# Edits to a minibinder against a DUF1569 domain-containing protein

The target is a DUF1569 domain-containing protein from Acidobacteriota.

Target sequence: MRTLLEAADRESIMRRLAALTPNSPRKWGRLSMGEMLSHLHESTRMALGELPVKPKGKRVFQVFPLKHLLLYVVPFPKGAPTAPELLQGVPSDDFEIDKTRLRDLLTRLGLGPCEGLGPAHPLFGPLSRQEWGAATYKHTDHHLRQFGV

Starting binder sequence: DEEEIEEWKEAFALIIEGLSEYVKDKDEIRELERLLRRARSADPREMLEIFKEFLRVVAIEDVLDRETYKELEAVYEQFAEAVREEERREKLR

Modelled complex:
């Protein structure tokens, strides 16, 4: 199971981010490169508790076995709609600044304390740091693959 | 209740879409696409049938280890029980 809490998994993500260029081809979906980086930035802020997102509180998604399957087993679907609150970020005018900001947030998430329950996920409810590390890894991996890296 | 049923339908769509990326056989990929189209307008009983067909594809393609496949079967059974409970409530109204 891959997670941002593991140094090797973080280093893999960082290497893939470094390989992105403004011209990296989009494999699916409609997000521009800048919108994708802003989206990952906002979702990582949510994982850190820095973005006020209203939880939906869906009961079936918050308990075993469905939560476990969706967090750890099922790949992030290519056709999944993006929650509107995660599209509110504005890309900067500088691609390398956007990459640096995202890298810094992912590092903070991966190096932060692992104690207690973290902020609520809109679908799964409150997640532990370990769960957020896995969810954010999977989400970041999905969008990196979306752009060929 | 009706909200729970809609939550299960959403969960099943996410599972089918996500696990379809592990399926390699072209004919099975086309079958999964048909299942997803049917799921968009499926009532709860049809959604159970769709997921049952999906479980067969997952087994044939050997996509998951045994323990994870049992978790997927448990998801099916939980949804099936939710549908039966909702049908009982409708009869009592």
């Amino acid at each position: 199971m891959r997670t941002l809490l593991e140094a090797a998994d973080r280093e893999s993500i960082m290497r893939r981010l470094a390989a992105l260029t403004p011209n990296s081809p989009r494999k699916w979906g409609r997000l521009s490169m800048g919108e994708m980086l802003s989206h990952l930035h906002e979702s990582t802020r949510m994982a850190l508790g820095e973005l006020p997102v209203k939880p939906k509180g869906k009961r079936v998604f918050q308990v075993f076995p469905l939560k476990h399957l969706l967090l750890y087993v099922v790949p992030f679907p290519k056709g999944a709609p993006t929650a509107p609150e995660l599209l509110q970020g504005v890309p900067s005018d500088d691609f390398e600044i956007d990459k640096t900001r995202l890298r810094d947030l992912l590092t903070r998430l991966g190096l932060g304390p692992c104690e207690g329950l973290g902020p609520a996920h809109p679908l799964f409810g409150p997640l532990s740091r370990q769960e957020w590390g896995a969810a954010t890894y999977k989400h970041t991996d999905h969008h990196l693959r979306q752009f060929g890296v | 209740d009706e909200e729970e049923i809609e939550e299960w339908k959403e969960a099943f769509a996410l599972i089918i879409e996500g696990l379809s990326e592990y399926v390699k056989d072209k004919d099975e990929i086309r079958e999964l696409e048909r299942l997803l189209r049917r799921a968009r307008s499926a009532d709860p009983r049809e959604m159970l049938e769709i997921f049952k067909e999906f479980l067969r594809v997952v087994a044939i393609e050997d996509v998951l280890d045994r323990e994870t496949y049992k978790e997927l079967e448990a998801v099916y059974e939980q949804f099936a029980e939710a549908v039966r409970e909702e049908e009982r409530r409708e009869k009592l109204r």

All structures and binding outcomes described here are computed, and none has been measured.

## Binder contacts between target F61 and V74

The first mutant carries L19E, which places a carboxylate in binder helix 1 where leucine rests against target V74. It is a far poorer predicted binder than the starting design, which remains the best design so far. The mutant cannot be placed reliably on the target. The likely reason is that a charged side chain gives up favorable hydration beside valine and gets no polar partner in return.

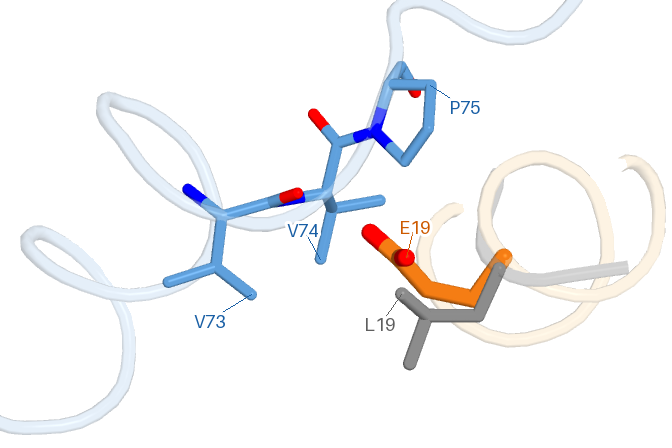
Binder edit L19E overlaid on the earlier design's pose, with the old side chain gray, the new one orange, and target V73, V74 and P75 blue. Only one of the repeated predictions is pictured each time, with dashes for its possible hydrogen bonds; the description keeps to bonds found in a majority of the models.

A11Y puts an aromatic ring in place of the helix 1 methyl group that sits against target F61 and L66. This mutant comes out far behind in the prediction and is dropped. Its position on the target is uncertain, plausibly because the space that holds alanine cannot take tyrosine without pushing the helix away.

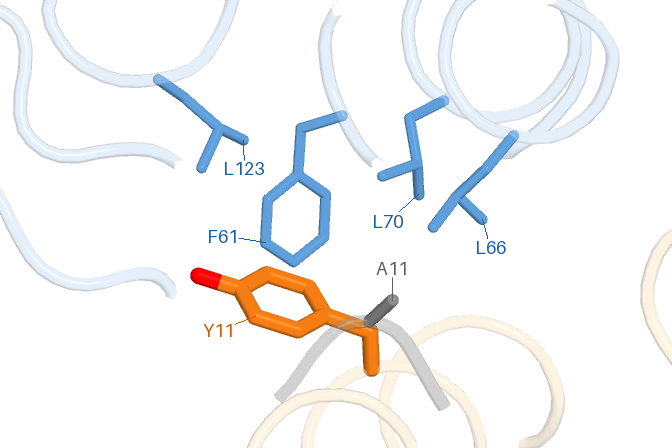
Binder edit A11Y among target F61, L66, L70 and L123.

In binder helix 4, T68 touches target V73, and T68L makes that side chain larger and wholly nonpolar. Predicted binding is about the same, so threonine stays. Leucine also meets V73, and binder E71 gains packing against target H68. The added hydrocarbon reaches no new partner, which may be why it makes little difference.

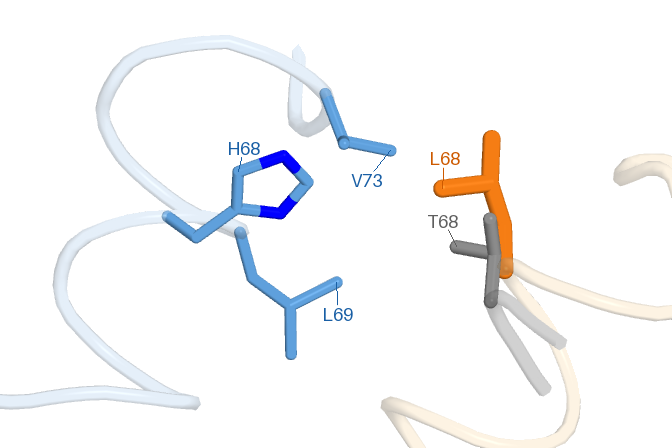
Binder edit T68L beside target H68, L69 and V73.

L19H exchanges the leucine next to target V74 for a polar, mostly uncharged ring. The result is a much poorer predicted binder, and the edit is discarded. No dependable bound arrangement emerges. Taken with L19E, this suggests that a full charge is not needed to upset the site, and that leucine's shape or nonpolar surface matters.

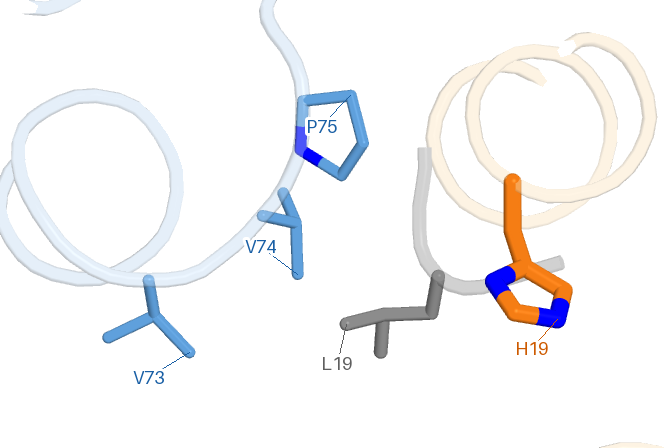
Binder edit L19H near target V73, V74 and P75.

A11V adds two methyl groups to the alanine that contacts target F61 and L66. The mutant falls far behind the starting design in the prediction. Valine keeps both partners, but packing is lost along the helix: binder E4 leaves target V60, binder E10 leaves target F61, and binder L14 leaves target L70. The branched side chain probably acts as a wedge, holding its own contacts at its neighbors' expense.

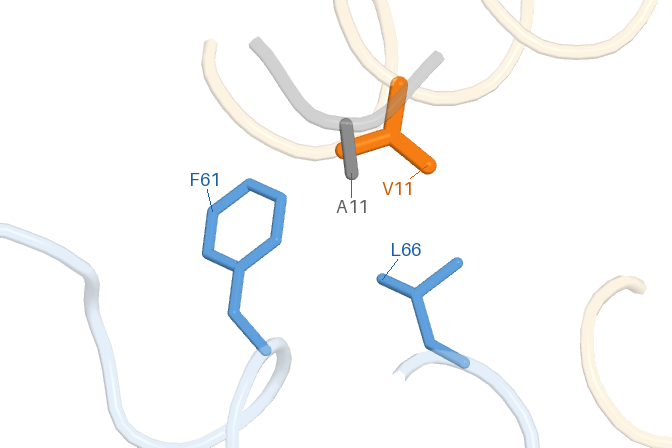
Binder edit A11V against target F61 and L66.

## Along binder helix 1

Binder E7 lies against target K58 and V60, and E7Q removes its charge while keeping nearly the same shape. This mutant is a poorer predicted binder and is not carried forward. Q7 hydrogen bonds to the backbone of target K56 and K58 and touches target G57, K58 and F61. Binder E3 picks up target K58 and binder V75 picks up target L69, but binder E4, E10 and L14 lose the same packing as with A11V. The new hydrogen bonds apparently do not make up for that looser fit.

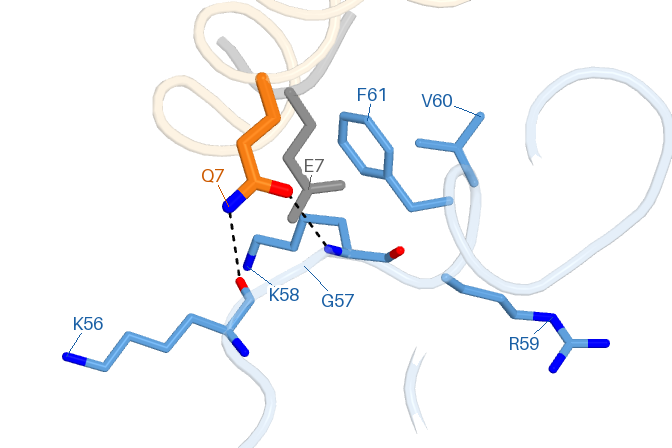
Binder edit E7Q alongside the target stretch from K56 to F61.

A11D introduces a short acidic side chain where alanine meets target F61 and L66. It comes out far behind in the prediction, so alanine is retained. The modelled complex is too uncertain for its contacts to be read. Aspartate probably brings two difficulties together: extra volume in a tight space, and a charge between nonpolar residues.

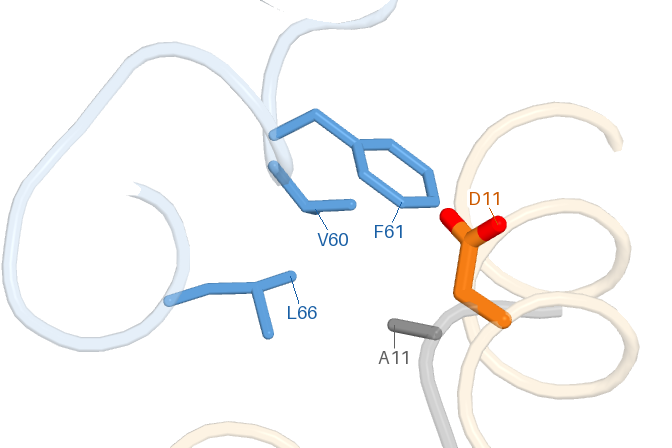
Binder edit A11D overlaid on the earlier design's pose, with target V60, F61 and L66.

With A11T, the same alanine facing target F61 and L66 becomes a residue shaped like valine but bearing a hydroxyl. The mutant is a far poorer predicted binder and is set aside. Threonine still touches F61 and L66, while binder E4, E10 and L14 lose their packing with target V60, F61 and L70, respectively. Because the pattern matches valine's, bulk is a likelier cause than polarity.

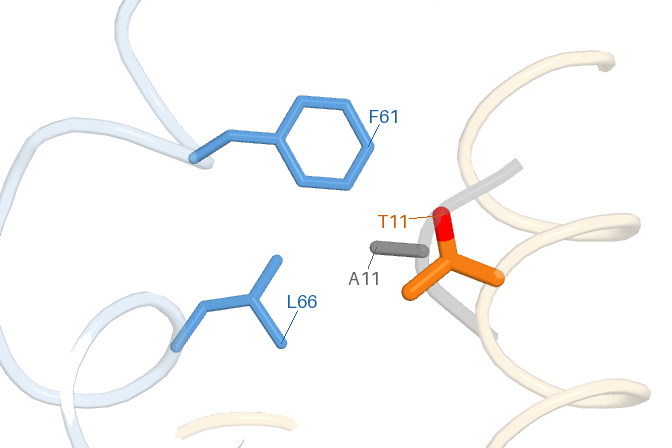
Binder edit A11T facing target F61 and L66.

Binder G18 only grazes target V74, P75 and P77, and G18M gives it a long, flexible side chain. The prediction puts this mutant far behind, and glycine stays. Methionine reaches target L70 and P77, but the binder moves on the target. Binder W8 trades target V60 for F64 and P65, binder E7 gives up packing with target K58 and forms a salt bridge with target R59, and binder E4 loses target V60. The lack of a side chain at position 18 may be what lets helix 1 lie in its original place.

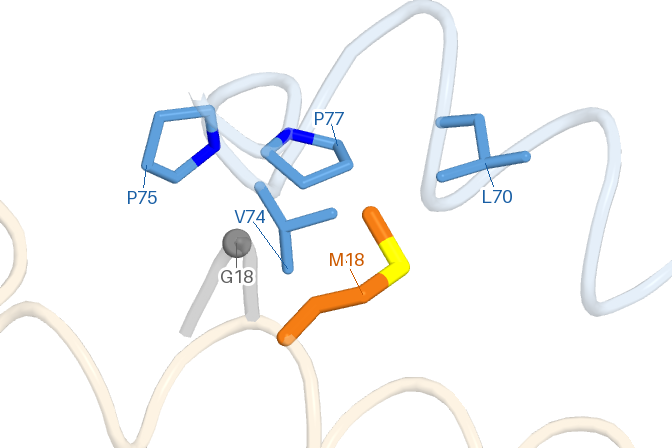
Binder edit G18M with target L70, V74, P75 and P77.

A11I sets a larger, branched hydrocarbon at alanine's contact with target F61 and L66. It yields a much poorer predicted binder and is not kept. No trustworthy placement on the target is found. Isoleucine suits these neighbors chemically, so the result again points to size, the one feature shared by the aromatic, acidic, polar and aliphatic replacements of A11.

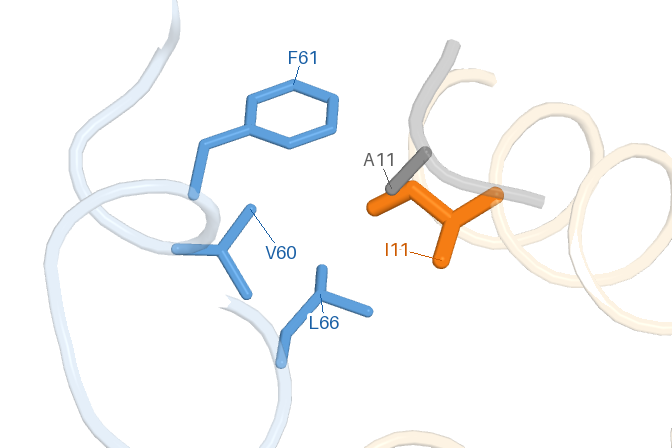
Binder edit A11I next to target V60, F61 and L66.

L19Q replaces the leucine on target V74 with a neutral amide. This mutant ends up far behind in the prediction, leaving the starting sequence as the best design so far. Glutamine instead touches target P75 and hydrogen bonds to its backbone, and the binder is displaced. Binder W8 gains target P65 and L66, and binder Y22 bonds to the backbone of target F76, while binder E4, E10 and L14 lose their packing with target V60, F61 and L70. All the polar replacements of L19 are consistent with a need for hydrocarbon beside V74.

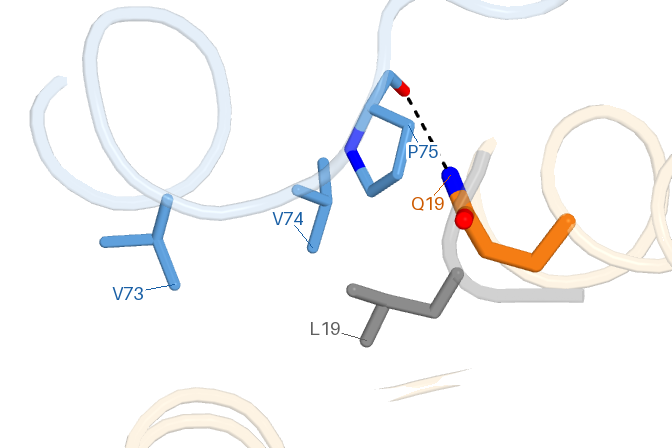
Binder edit L19Q beside target V73, V74 and P75.

## Binder helix 4 and target F64 to V73

Binder E71 lies against target F64 and L69 and hydrogen bonds to target H68. E71M swaps it for an uncharged side chain of similar length. The mutant is a better predicted binder and becomes the best design so far. Methionine gives up the hydrogen bond but nestles among target F64, P65, H68 and L69. Nearby, binder V75 gains target L66 and binder Q78 loses target P65. This largely nonpolar patch probably suits a flexible thioether better than a carboxylate, which is costly to shield from water.

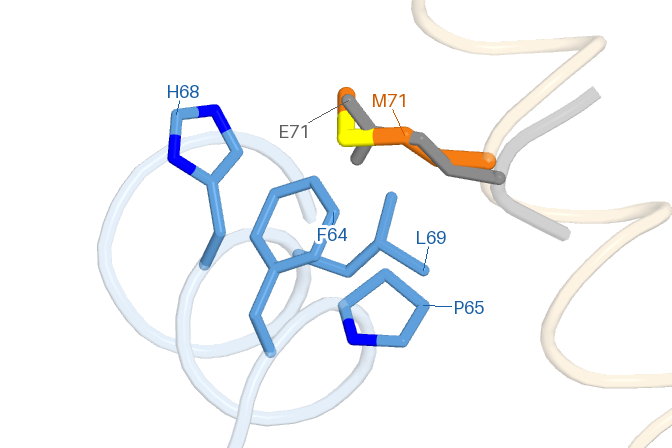
Binder edit E71M among target F64, P65, H68 and L69.

In the E71M design, binder T68 makes only glancing contact with target L69 and V73, and T68H replaces it with a longer side chain ending in a ring. This mutant comes out ahead in the prediction, so T68H/E71M is carried forward. Histidine settles against target V73, and its flat ring may close a gap that threonine leaves. Leucine also touches V73 without a predicted gain, but it is tested alongside E71, so the two replacements are not directly comparable.

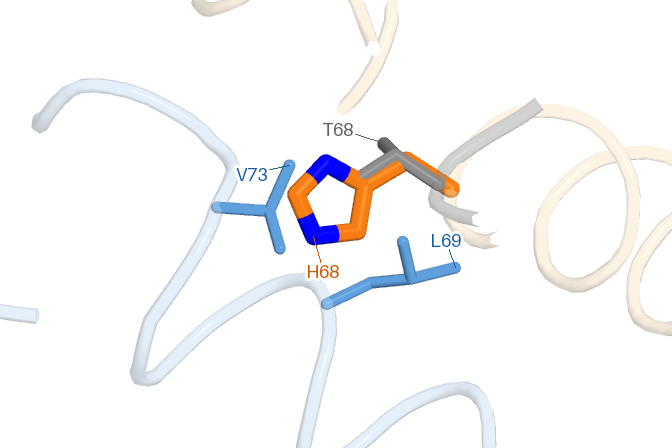
Binder edit T68H near target L69 and V73.

## Binder helix 1 near target F61, and the binder's C terminus

In T68H/E71M, binder E7 contacts target K58 and V60 and hydrogen bonds to the backbone of target R59. E7F substitutes a nonpolar aromatic ring. It makes a far poorer predicted binder than the best design so far and is dropped. Phenylalanine touches target K58 and F61 but cannot supply the hydrogen bond. Binder E3 takes over the salt bridge to target K58 from binder E10, and binder E10 and L14 both lose target F61. The ring seems to compete with its own neighbors for that surface.

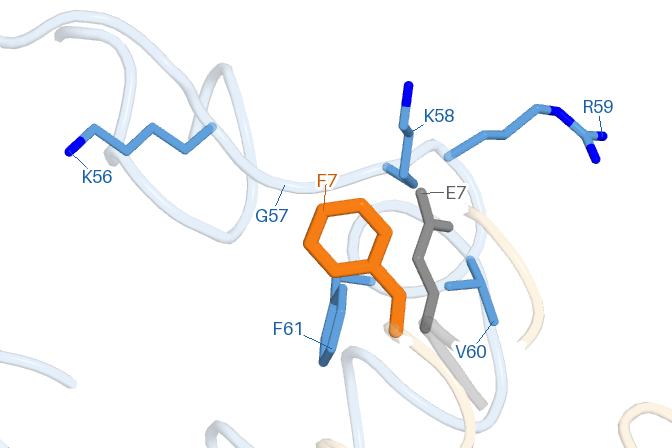
Binder edit E7F alongside target residues K56 to F61.

Binder L14 spans target F61 and L70, and L14Q gives it a polar tip. The mutant comes out far behind in the prediction, and leucine is kept. Glutamine holds on to L70 but not F61. Elsewhere, binder L72 loses target L69, while binder E21 gains a salt bridge with target R145. An amide is probably a poor cover for this hydrophobic surface, and the added ion pair does not appear to compensate.

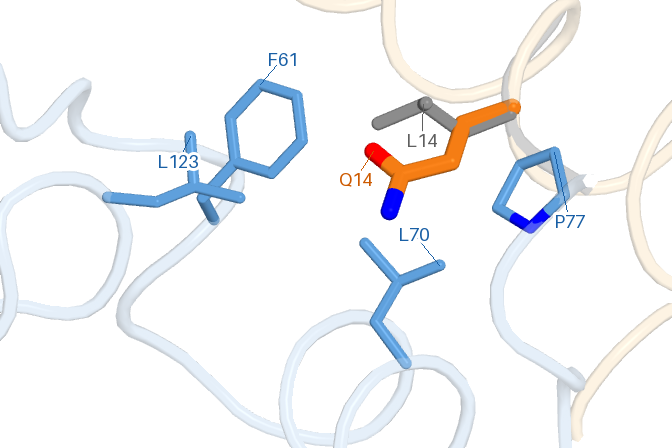
Binder edit L14Q with target F61, L70, P77 and L123.

L14M changes the same leucine, between target F61 and L70, to an unbranched nonpolar residue. The prediction is about level with the best design so far, which stays unchanged. Methionine keeps both partners and extends to target P77, and binder E21 again pairs with target R145. Since that salt bridge appears with both L14Q and L14M, nonpolar contact with F61 is the likelier explanation for their different outcomes.

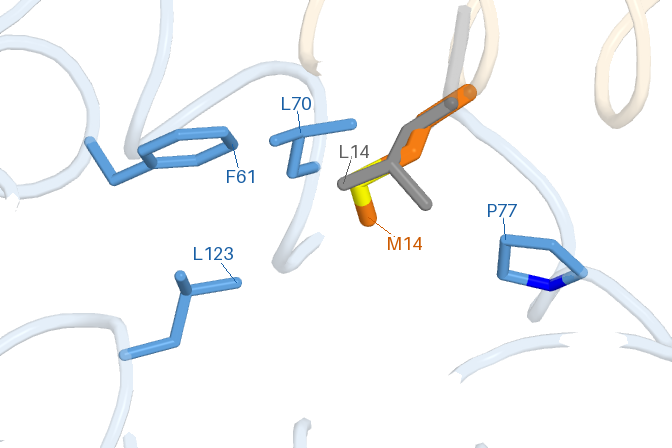
Binder edit L14M among target F61, L70, P77 and L123.

E7Q is now made in T68H/E71M, where the glutamate rests on target K58 and V60 and bonds to the backbone of target R59. Predicted binding is essentially unchanged, and the edit is not adopted. Glutamine preserves those contacts and adds a hydrogen bond to the backbone of target V60. The same edit comes out behind in the starting design, where neighboring contacts are lost, so its effect seems to depend on how the rest of the binder sits.

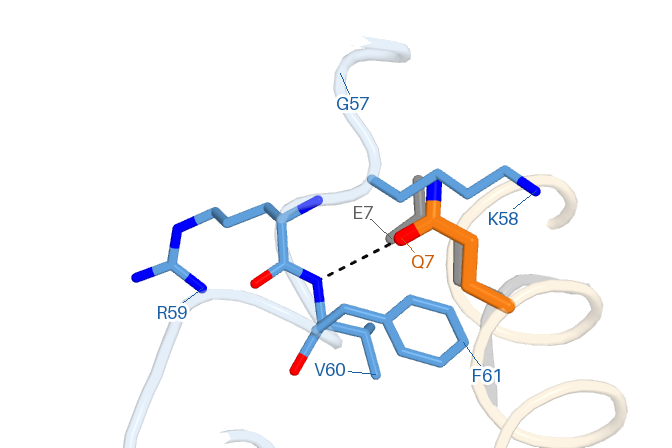
Binder edit E7Q beside target G57, K58, R59, V60 and F61.

R93Q removes the side-chain charge from the binder's C-terminal residue, which lies in a loop and has no lasting contact with the target. The mutant is neither a better nor a poorer predicted binder, and arginine stays. Glutamine likewise finds no stable partner, as expected for a position away from the interface.

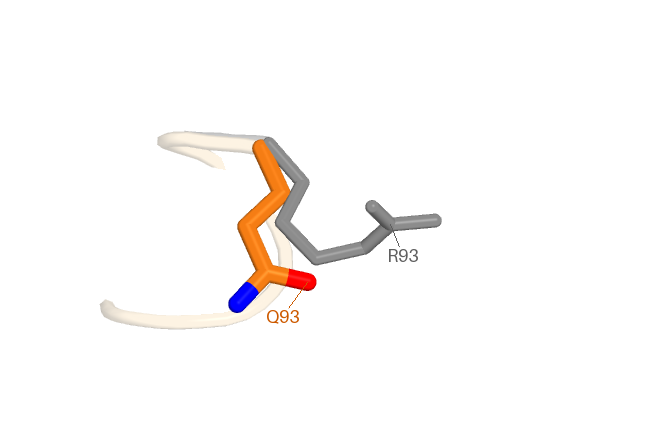
Binder edit R93Q, with no target residue near enough to be drawn.

## What the target wants from a binder

The best design overall is T68H/E71M, a better predicted binder than the starting design, and its interface is modelled with confidence.

Final binder sequence: DEEEIEEWKEAFALIIEGLSEYVKDKDEIRELERLLRRARSADPREMLEIFKEFLRVVAIEDVLDREHYKMLEAVYEQFAEAVREEERREKLR

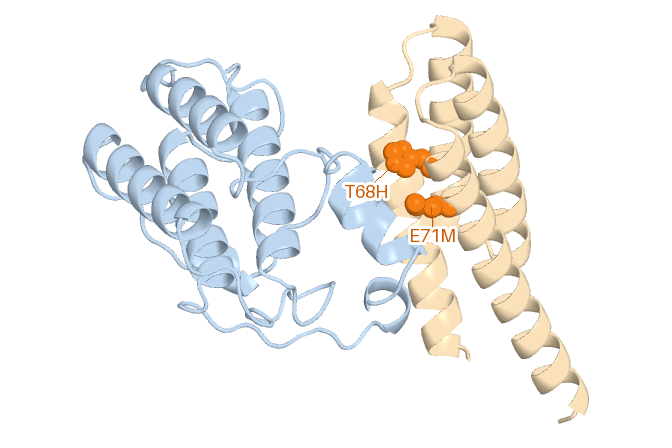
The whole final complex, with the target pale blue, the binder pale orange, and the edited binder side chains H68 and M71 as orange spheres.

The predictions favor a binder that fits two helices closely over the nonpolar residues between target V60 and P77. On binder helix 1, they favor alanine at position 11 against target F61 and L66, leucine or methionine at 14 across target F61 and L70, glycine over methionine at 18, and leucine at 19 against target V74. Binder W8, I15 and Y22 also contact this surface, though no edit tests them.

Near target K58 and R59, the predictions favor a polar side chain at binder position 7 that can hydrogen bond to the backbone. Glutamate serves, and glutamine matches it once T68H/E71M is present. Binder E10 supplies a salt bridge to target K58.

On binder helix 4, the predicted gains come from methionine at 71, covering target F64, P65, H68 and L69, and then from histidine at 68 against target V73. Binder L72 and V75 complete that face.

The predictions argue against extra bulk at binder positions 11 and 18, polar or charged residues at 19, an amide at 14, and phenylalanine at 7. They also suggest judging an edit by the whole interface, since several mutants gain a local contact or hydrogen bond yet come out behind as packing along helix 1 is lost.